Variants of a nanobody designed against transcription factor WhiB

The target is the transcription factor WhiB from Streptosporangiaceae.

Target sequence: MTYRSTHSNGHPAFLSAEQVRSRLGGATSLPECVYDPELHTGPRRTIESAEQRAAREQVAREVCADCALRRRCGRYALSVRPSSGVWAGRTAAEIGETTSRVESLEVA

Starting nanobody, numbered sequentially rather than by an antibody scheme: QLQLVESGGGLVQAGGSMRLSCAASGTGRIRYMGWHRQAPGKQRELVAKIYYGWIRYDDSVKGRFTISRDNTKNTVYLQMNSLKVEDTAVYYCAALTKGSPPREYWGQGTQVTVSS

Predicted structure:
């Protein structure tokens, strides 16, 4: 493999219609991100500057804000615990912060 | 429901510059706008697209072409510098609306001919 890949396994942008239905709880339509996956997960063949990534992620958040599946995607993302990408309007880092907060409350 | 009208284009010598414009009118909520081109005997290919503040270029034009958007006029521009004979093509403006699936709209195309 000579290309750098983005590890956003299971992002809805890469799922088939069947997988969207099963993983996002019976969804009947594909989310908009399926039609431009690199917007949500980053370019596969280039390295982004921090400025380029921030601009891309802002657009991805706007697409997610319009998505009818956003809440289902949010629950799914918490279970996936992704390392990259924008899911349900949140970056992987933001999702990780939520997961860590919930886990801390459960222990306490 | 969107109508896209390109302007600019024409004949230019290699090494020269040219600016294309595309104005969108009608109903529809635009997600992004961009430029594609089709050279004789070839498939239509992406040149550049602009997603609000995020921009993508095809590798063949990076550093030579600049896409920009005037948000107040729903107009996109393509500044083409250091033109090569290989850039000769019909250039099409494209817009993609919000939705799933998004809808694609295309302009009529404008010819760009780069002579050596």
């Amino acid at each position: 493999m000579t290309y750098r890949s983005t590890h956003s396994n299971g992002h809805p942008a890469f799922l088939s219609a069947e997988q969207v239905r099963s993983r996002l709880g019976g969804a009947t339509s594909l989310p908009e991100c399926v039609y431009d996956p690199e917007l949500h997960t980053g370019p596969r063949r280039t390295i982004e500057s921090a400025e380029q990534r921030a601009a891309r992620e802002q657009v991805a958040r706007e697409v997610c804000a319009d998505c009818a599946l956003r809440r289902r995607c949010g629950r799914y993302a918490l279970s996936v615990r992704p390392s990259s990408g924008v899911w349900a309007g949140r970056t992987a880092a933001e999702i990780g912060e939520t997961t860590s907060r919930v886990e801390s409350l459960e222990v306490a | 429901q969107l109508q896209l009208v390109e302007s600019g284009g024409g004949l230019v010598q290699a090494g020269g510059s040219m600016r294309l414009s595309c104005a969108a009118s009608g109903t529809g909520r635009i997600r992004y706008m961009g430029w594609h081109r089709q050279a004789p005997g070839k498939q239509r290919e992406l040149v550049a697209k602009i997603y609000y503040g995020w921009i993508r270029y095809d590798d063949s034009v990076k550093g030579r072409f600049t896409i920009s958007r005037d948000n107040t006029k729903n107009t996109v521009y393509l500044q083409m510098n250091s033109l090569k004979v290989e850039d000769t093509a019909v250039y099409y403006c494209a817009a993609l609306t919000k939705g799933s699936p998004p809808r694609e709209y295309w302009g009529q195309g404008t010819q760009v001919t780069v002579s050596s």

All structures and outcomes described here are computed predictions, not experimental measurements.

The first variant combines Y51W, K98R and G99R. In the starting binder, Y51 in CDR2 rests on target V59, while in CDR3 K98 forms a salt bridge with target D66 and the G99 backbone hydrogen-bonds to target E32. The variant's predicted affinity sinks far below that of the start, which remains the running best. No reliable pose emerges, so contacts cannot explain the loss, although three larger side chains may crowd the interface.

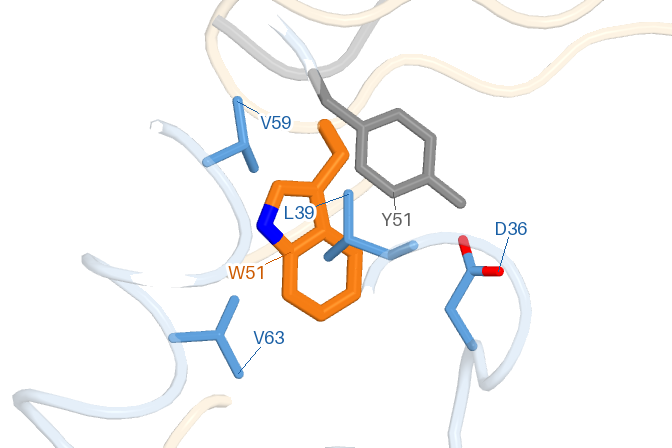
Y51W near target D36, L39, V59 and V63, with the old side chain gray, the new one orange and target residues blue. Throughout, dashed lines are the polar contacts of just the one model drawn; the text goes by what most predictions agree on, which may be fewer bonds.

The next variant carries R31H, Y51L and Y52R. Binder R31 in CDR1 forms salt bridges with target E32 and D66 and lies against V63. Binder Y51 contacts target V59, and Y52 grazes target V59 and E62. The variant behaves as a compromised binder in the prediction and is set aside. In a shifted pose, H31 meets target E32 and D36, L51 meets target V63, and R52 pairs with target D66. These gains may not repay the lost R31 salt bridges and CDR3 contacts.

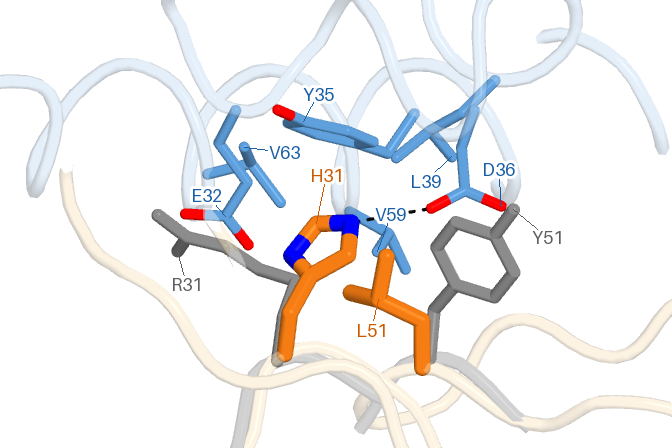
R31H and Y51L near target E32, D36, V59 and V63, with the old binder laid onto the new pose.

Y51I, S100R and P101Y replace the tyrosine on target V59, a serine bonded to the backbone of target L30, and a proline against target Y35. This variant is expected to associate less readily than the running best. The pose moves, I51 sits against target D36, and R100 and Y101 make little or no contact. Binder R31 also loses target V63 and D66, so the larger CDR3 residues appear to offer nothing in return for the contacts given up.

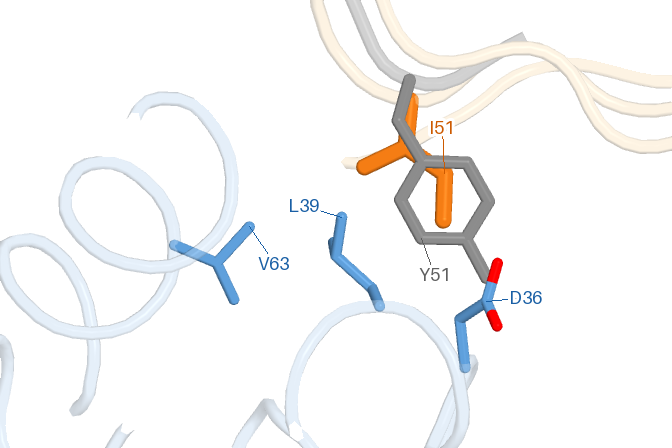
Y51I near target D36, L39 and V63, with the old binder laid onto the new pose.

R31S and G53S replace the arginine that engages target E32, V63 and D66 and a CDR2 glycine that brushes target A55. The pair is predicted to bind far more tightly and becomes the running best. S31 hydrogen-bonds to target E32, while S53 has no lasting contact. As the pose shifts, binder R29 pairs with target D66, Y32 meets target Y35, and K49 settles against target D36, although S100 and P101 lose contacts. A short side chain at 31 plausibly lets the loops seat better, but neither swap is tested alone.

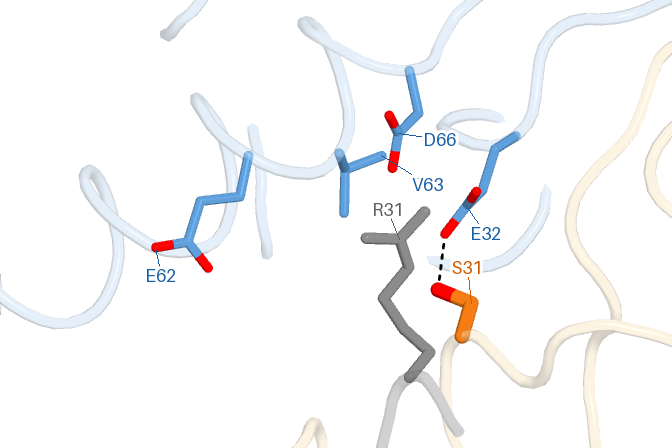
R31S near target E32, E62, V63 and D66.

On this new background, K49H and P102W change a CDR2 lysine salt-bridged to target D36 and a CDR3 proline lying on target E32 and Y35. Predicted affinity falls far below the running best. H49 hydrogen-bonds to target D36, and W102 spreads over target P31, E32, V34 and Y35, but the salt bridges from binder positions 49 and 29 disappear. Added aromatic surface seems a poor substitute for charge pairing at this acidic site.

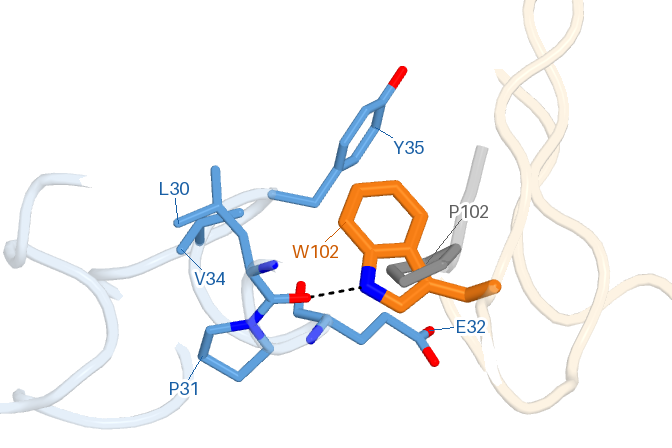
P102W near target L30, P31, E32, V34 and Y35.

R56K, K98L and E104L alter an arginine paired with target D36 and E38, a lysine paired with target E32 and D66, and a glutamate against target Y35. The variant is modelled as a severely compromised binder relative to the running best. Its placement is too uncertain to assign contacts. Leucine cannot form salt bridges, and lysine spans two carboxylates less easily than arginine, so weaker charge pairing is a possible cause.

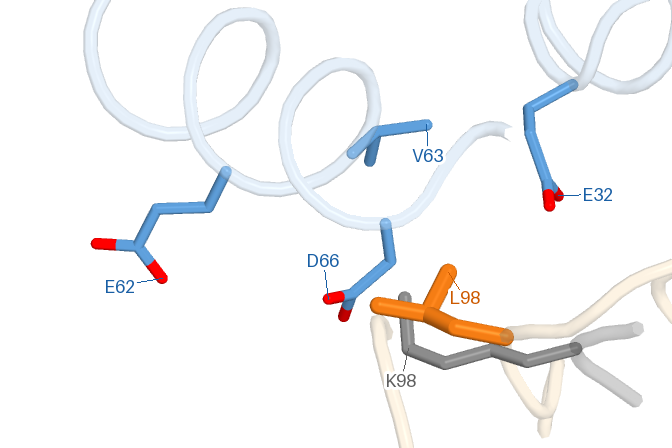
K98L near target E32, E62, V63 and D66.

Y32V and K98Y replace a CDR1 tyrosine touching target Y35 and the lysine that bridges target E32 and D66. The variant is computed to associate less readily than the running best. In an altered pose, V32 still reaches target Y35, and Y98 hydrogen-bonds to target E32. Neither binder position 98 nor R29 now forms a salt bridge with target D66, which probably outweighs the new neutral contacts.

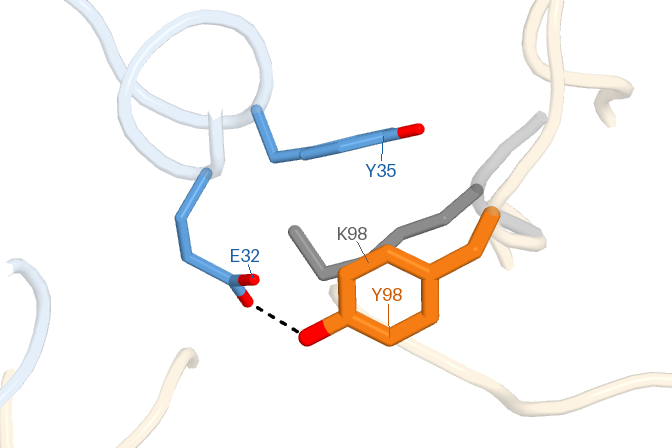
K98Y near target E32 and Y35, with the old binder laid onto the new pose.

K49I, L96V and E104M change the lysine paired with target D36, a CDR3 leucine against target E32 and Y35, and the glutamate beside target Y35. The prediction flags this set as far looser than the running best. No dependable pose is found. Leaving target D36 without its lysine partner may contribute, as may shortening the side chain at 96.

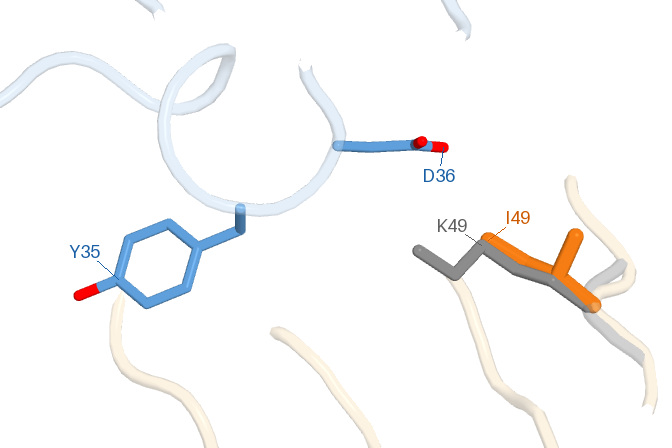
K49I near target Y35 and D36, with the variant laid onto the earlier design's pose.

S31Y, L96W and P102D replace the serine bonded to target E32 and two residues that cover target E32 and Y35. Computed affinity drops far below the running best. Y31 reaches target E62, V63 and D66, W96 lies across target Y35, D36, L39 and V63, and D102 finds no stable partner. The two large rings probably push the binder out of register, as binder Y51 loses its hydrogen bond to target D36. Aspartate may also be repelled by target E32.

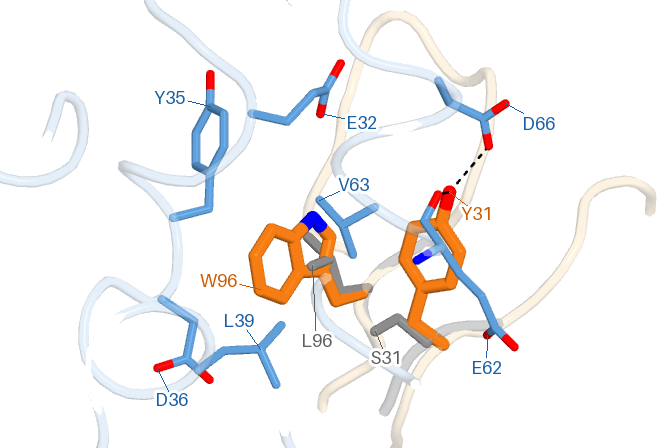
L96W and S31Y near target Y35, D36, L39, E62, V63 and D66, with the old binder laid onto the new pose.

Y52T, S53G and W54Y change consecutive CDR2 residues. Binder Y52 and S53 have no persistent contacts, whereas W54 lies on target L39, A55, R56 and V59. The variant behaves as an improved binder in the prediction and becomes the running best. Y54 retains target L39, A55 and R56, while T52 and G53 only skim the surface. Smaller residues may let the loop fit with less strain, but the contacts, a few of which are lost elsewhere, do not explain the gain.

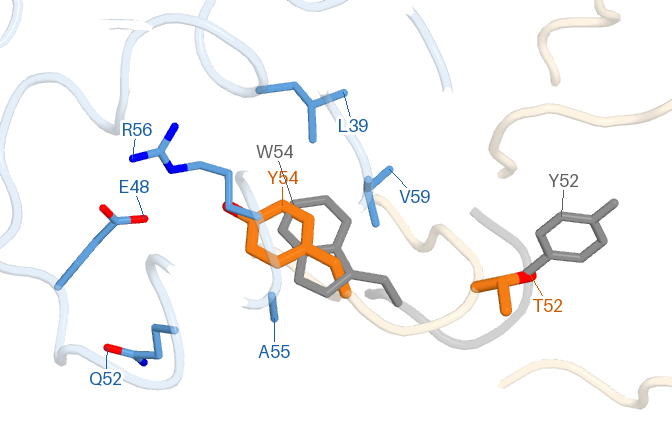
W54Y and Y52T near target L39, A55, R56 and V59.

From that design, Y51H and Y54W change two tyrosines. Y51 hydrogen-bonds to target D36 and leans on L39 and V59, and Y54 covers target L39, A55 and R56. The variant is expected to associate far less readily than the running best. H51 keeps the same partners and W54 occupies nearly the same patch, so the contacts offer little explanation. Because the previous running best accommodates W54, the smaller, more polar histidine is the likelier cause, though it is not isolated.

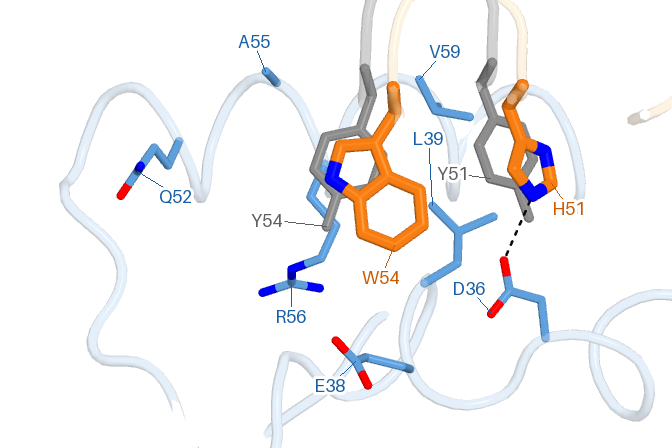
Y54W and Y51H near target D36, L39, A55, R56 and V59.

Y51Q, L96Y and E104W replace the tyrosine on target D36, L39 and V59 and two CDR3 residues adjoining target Y35. This combination is flagged as far looser than the running best in the prediction. The binder adopts a different pose, with Q51 bonded to the backbone of target A55, Y96 to target D66, and W104 to the backbone of target E32. Losing the CDR2 ring while enlarging CDR3 probably disfavors the earlier arrangement.

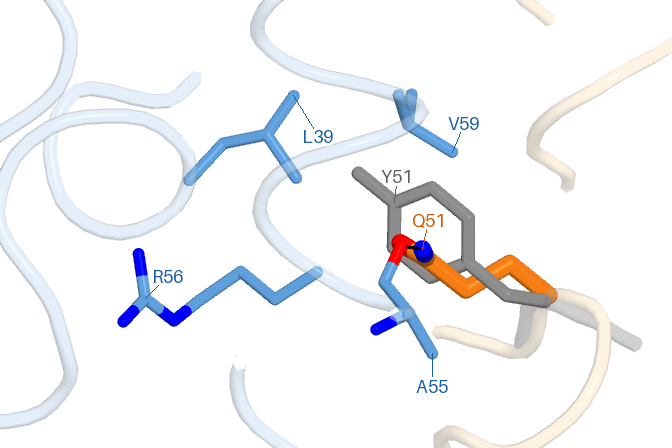
Y51Q near target L39, A55, R56 and V59, with the old binder laid onto the new pose.

Y54E, L96P and S100R alter the ring on target L39, A55 and R56, the leucine on target E32 and Y35, and a serine that just reaches target A68. Predicted affinity sinks far below the running best. With no trustworthy pose, the reasons are speculative: glutamate brings charge to a largely nonpolar patch, and proline may distort the base of CDR3.

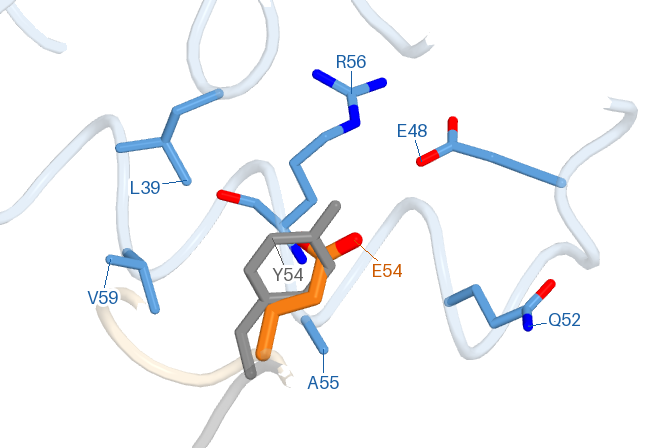
Y54E near target L39, A55, R56 and V59, with the variant laid onto the earlier design's pose.

Y51S, R56G and P102A replace the tyrosine on target D36, L39 and V59, the arginine paired with target D36 and E38, and the proline on target E32 and Y35. The variant is modelled as a far poorer binder than the running best. It has no well-defined placement, plausibly because the small replacements give up packing and salt bridges together.

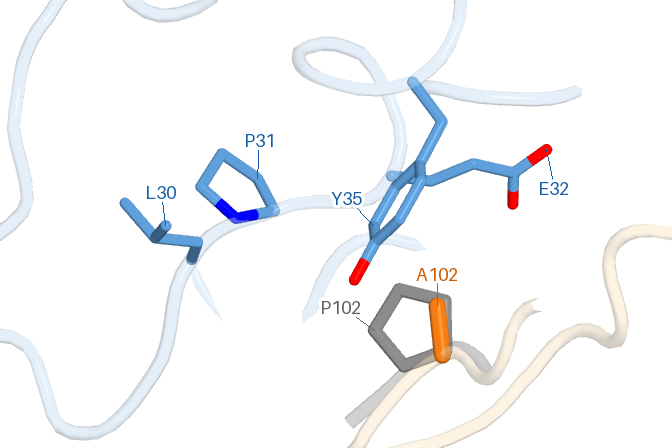
P102A near target L30, P31, E32 and Y35, with the variant laid onto the earlier design's pose.

G53I and Y54F change the glycine grazing target A55 and the tyrosine on target L39, A55 and R56. The variant is predicted to associate far less readily than the running best. CDR2 relocates, placing I53 on target L30 and Y35 and F54 on target E32, C67 and A68. A branched side chain may not fit the turn where glycine and serine do, although loss of the tyrosine hydroxyl could also matter.

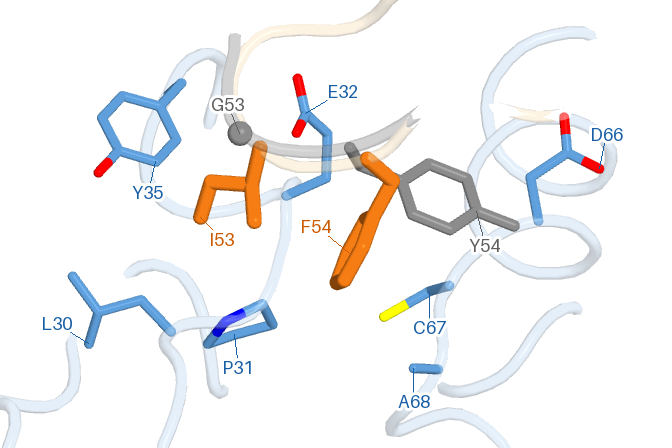
Y54F and G53I near target L30, E32, Y35, C67 and A68, with the old binder laid onto the new pose.

S31R, R56T and T97S replace the serine bonded to target E32, the arginine paired with target D36 and E38, and a CDR3 threonine without a regular partner. The prediction marks this variant as looser than the running best. R31 regains target E32, V63 and D66, but binder R29 and K98 lose their salt bridges, and neither T56 nor S97 holds a contact. R31 appears to compete with its neighbors for the same carboxylates, although removing R56 could equally account for the decline.

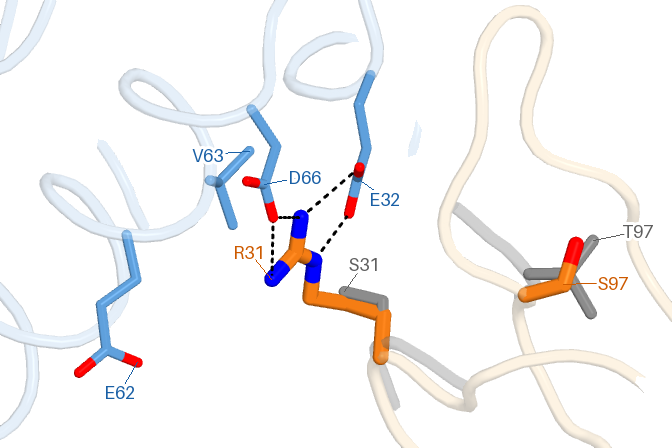
S31R and T97S, shown with target E32, E62, V63 and D66.

The best design overall is the Y52T, S53G, W54Y variant, which is predicted to bind far more tightly than the start. Because position 53 returns to glycine, its net swaps are R31S, Y52T and W54Y.

Final sequence: QLQLVESGGGLVQAGGSMRLSCAASGTGRISYMGWHRQAPGKQRELVAKIYTGYIRYDDSVKGRFTISRDNTKNTVYLQMNSLKVEDTAVYYCAALTKGSPPREYWGQGTQVTVSS

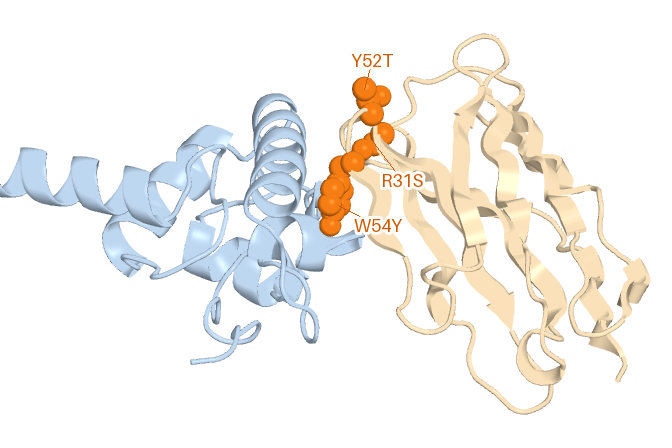
The whole final complex, with the target pale blue, the binder pale orange and side chains that differ from the start as orange spheres.

The predictions favor a binder that meets this acidic surface with well-placed positive charges: R29 at target D66, K49 at target D36, R56 at target D36 and E38, and K98 at target E32 and D66. Placement appears to matter more than total charge, since a small hydrogen-bonding serine is preferred to arginine at binder position 31. In CDR2, they favor tyrosines at 51 and 54 over the patch formed by target L39, A55, R56 and V59, with Y51 also bonding to target D36 and small residues at 52 and 53. In CDR3, they favor keeping L96, P102 and E104 around target Y35.

The predictions disfavor variants that replace binder Y51, remove the charges at 49, 56 or 98, add bulk at 31, 53, 96 or 102, or place an acid at 54 or 102. Every variant combines swaps, so these preferences for individual positions remain inferences.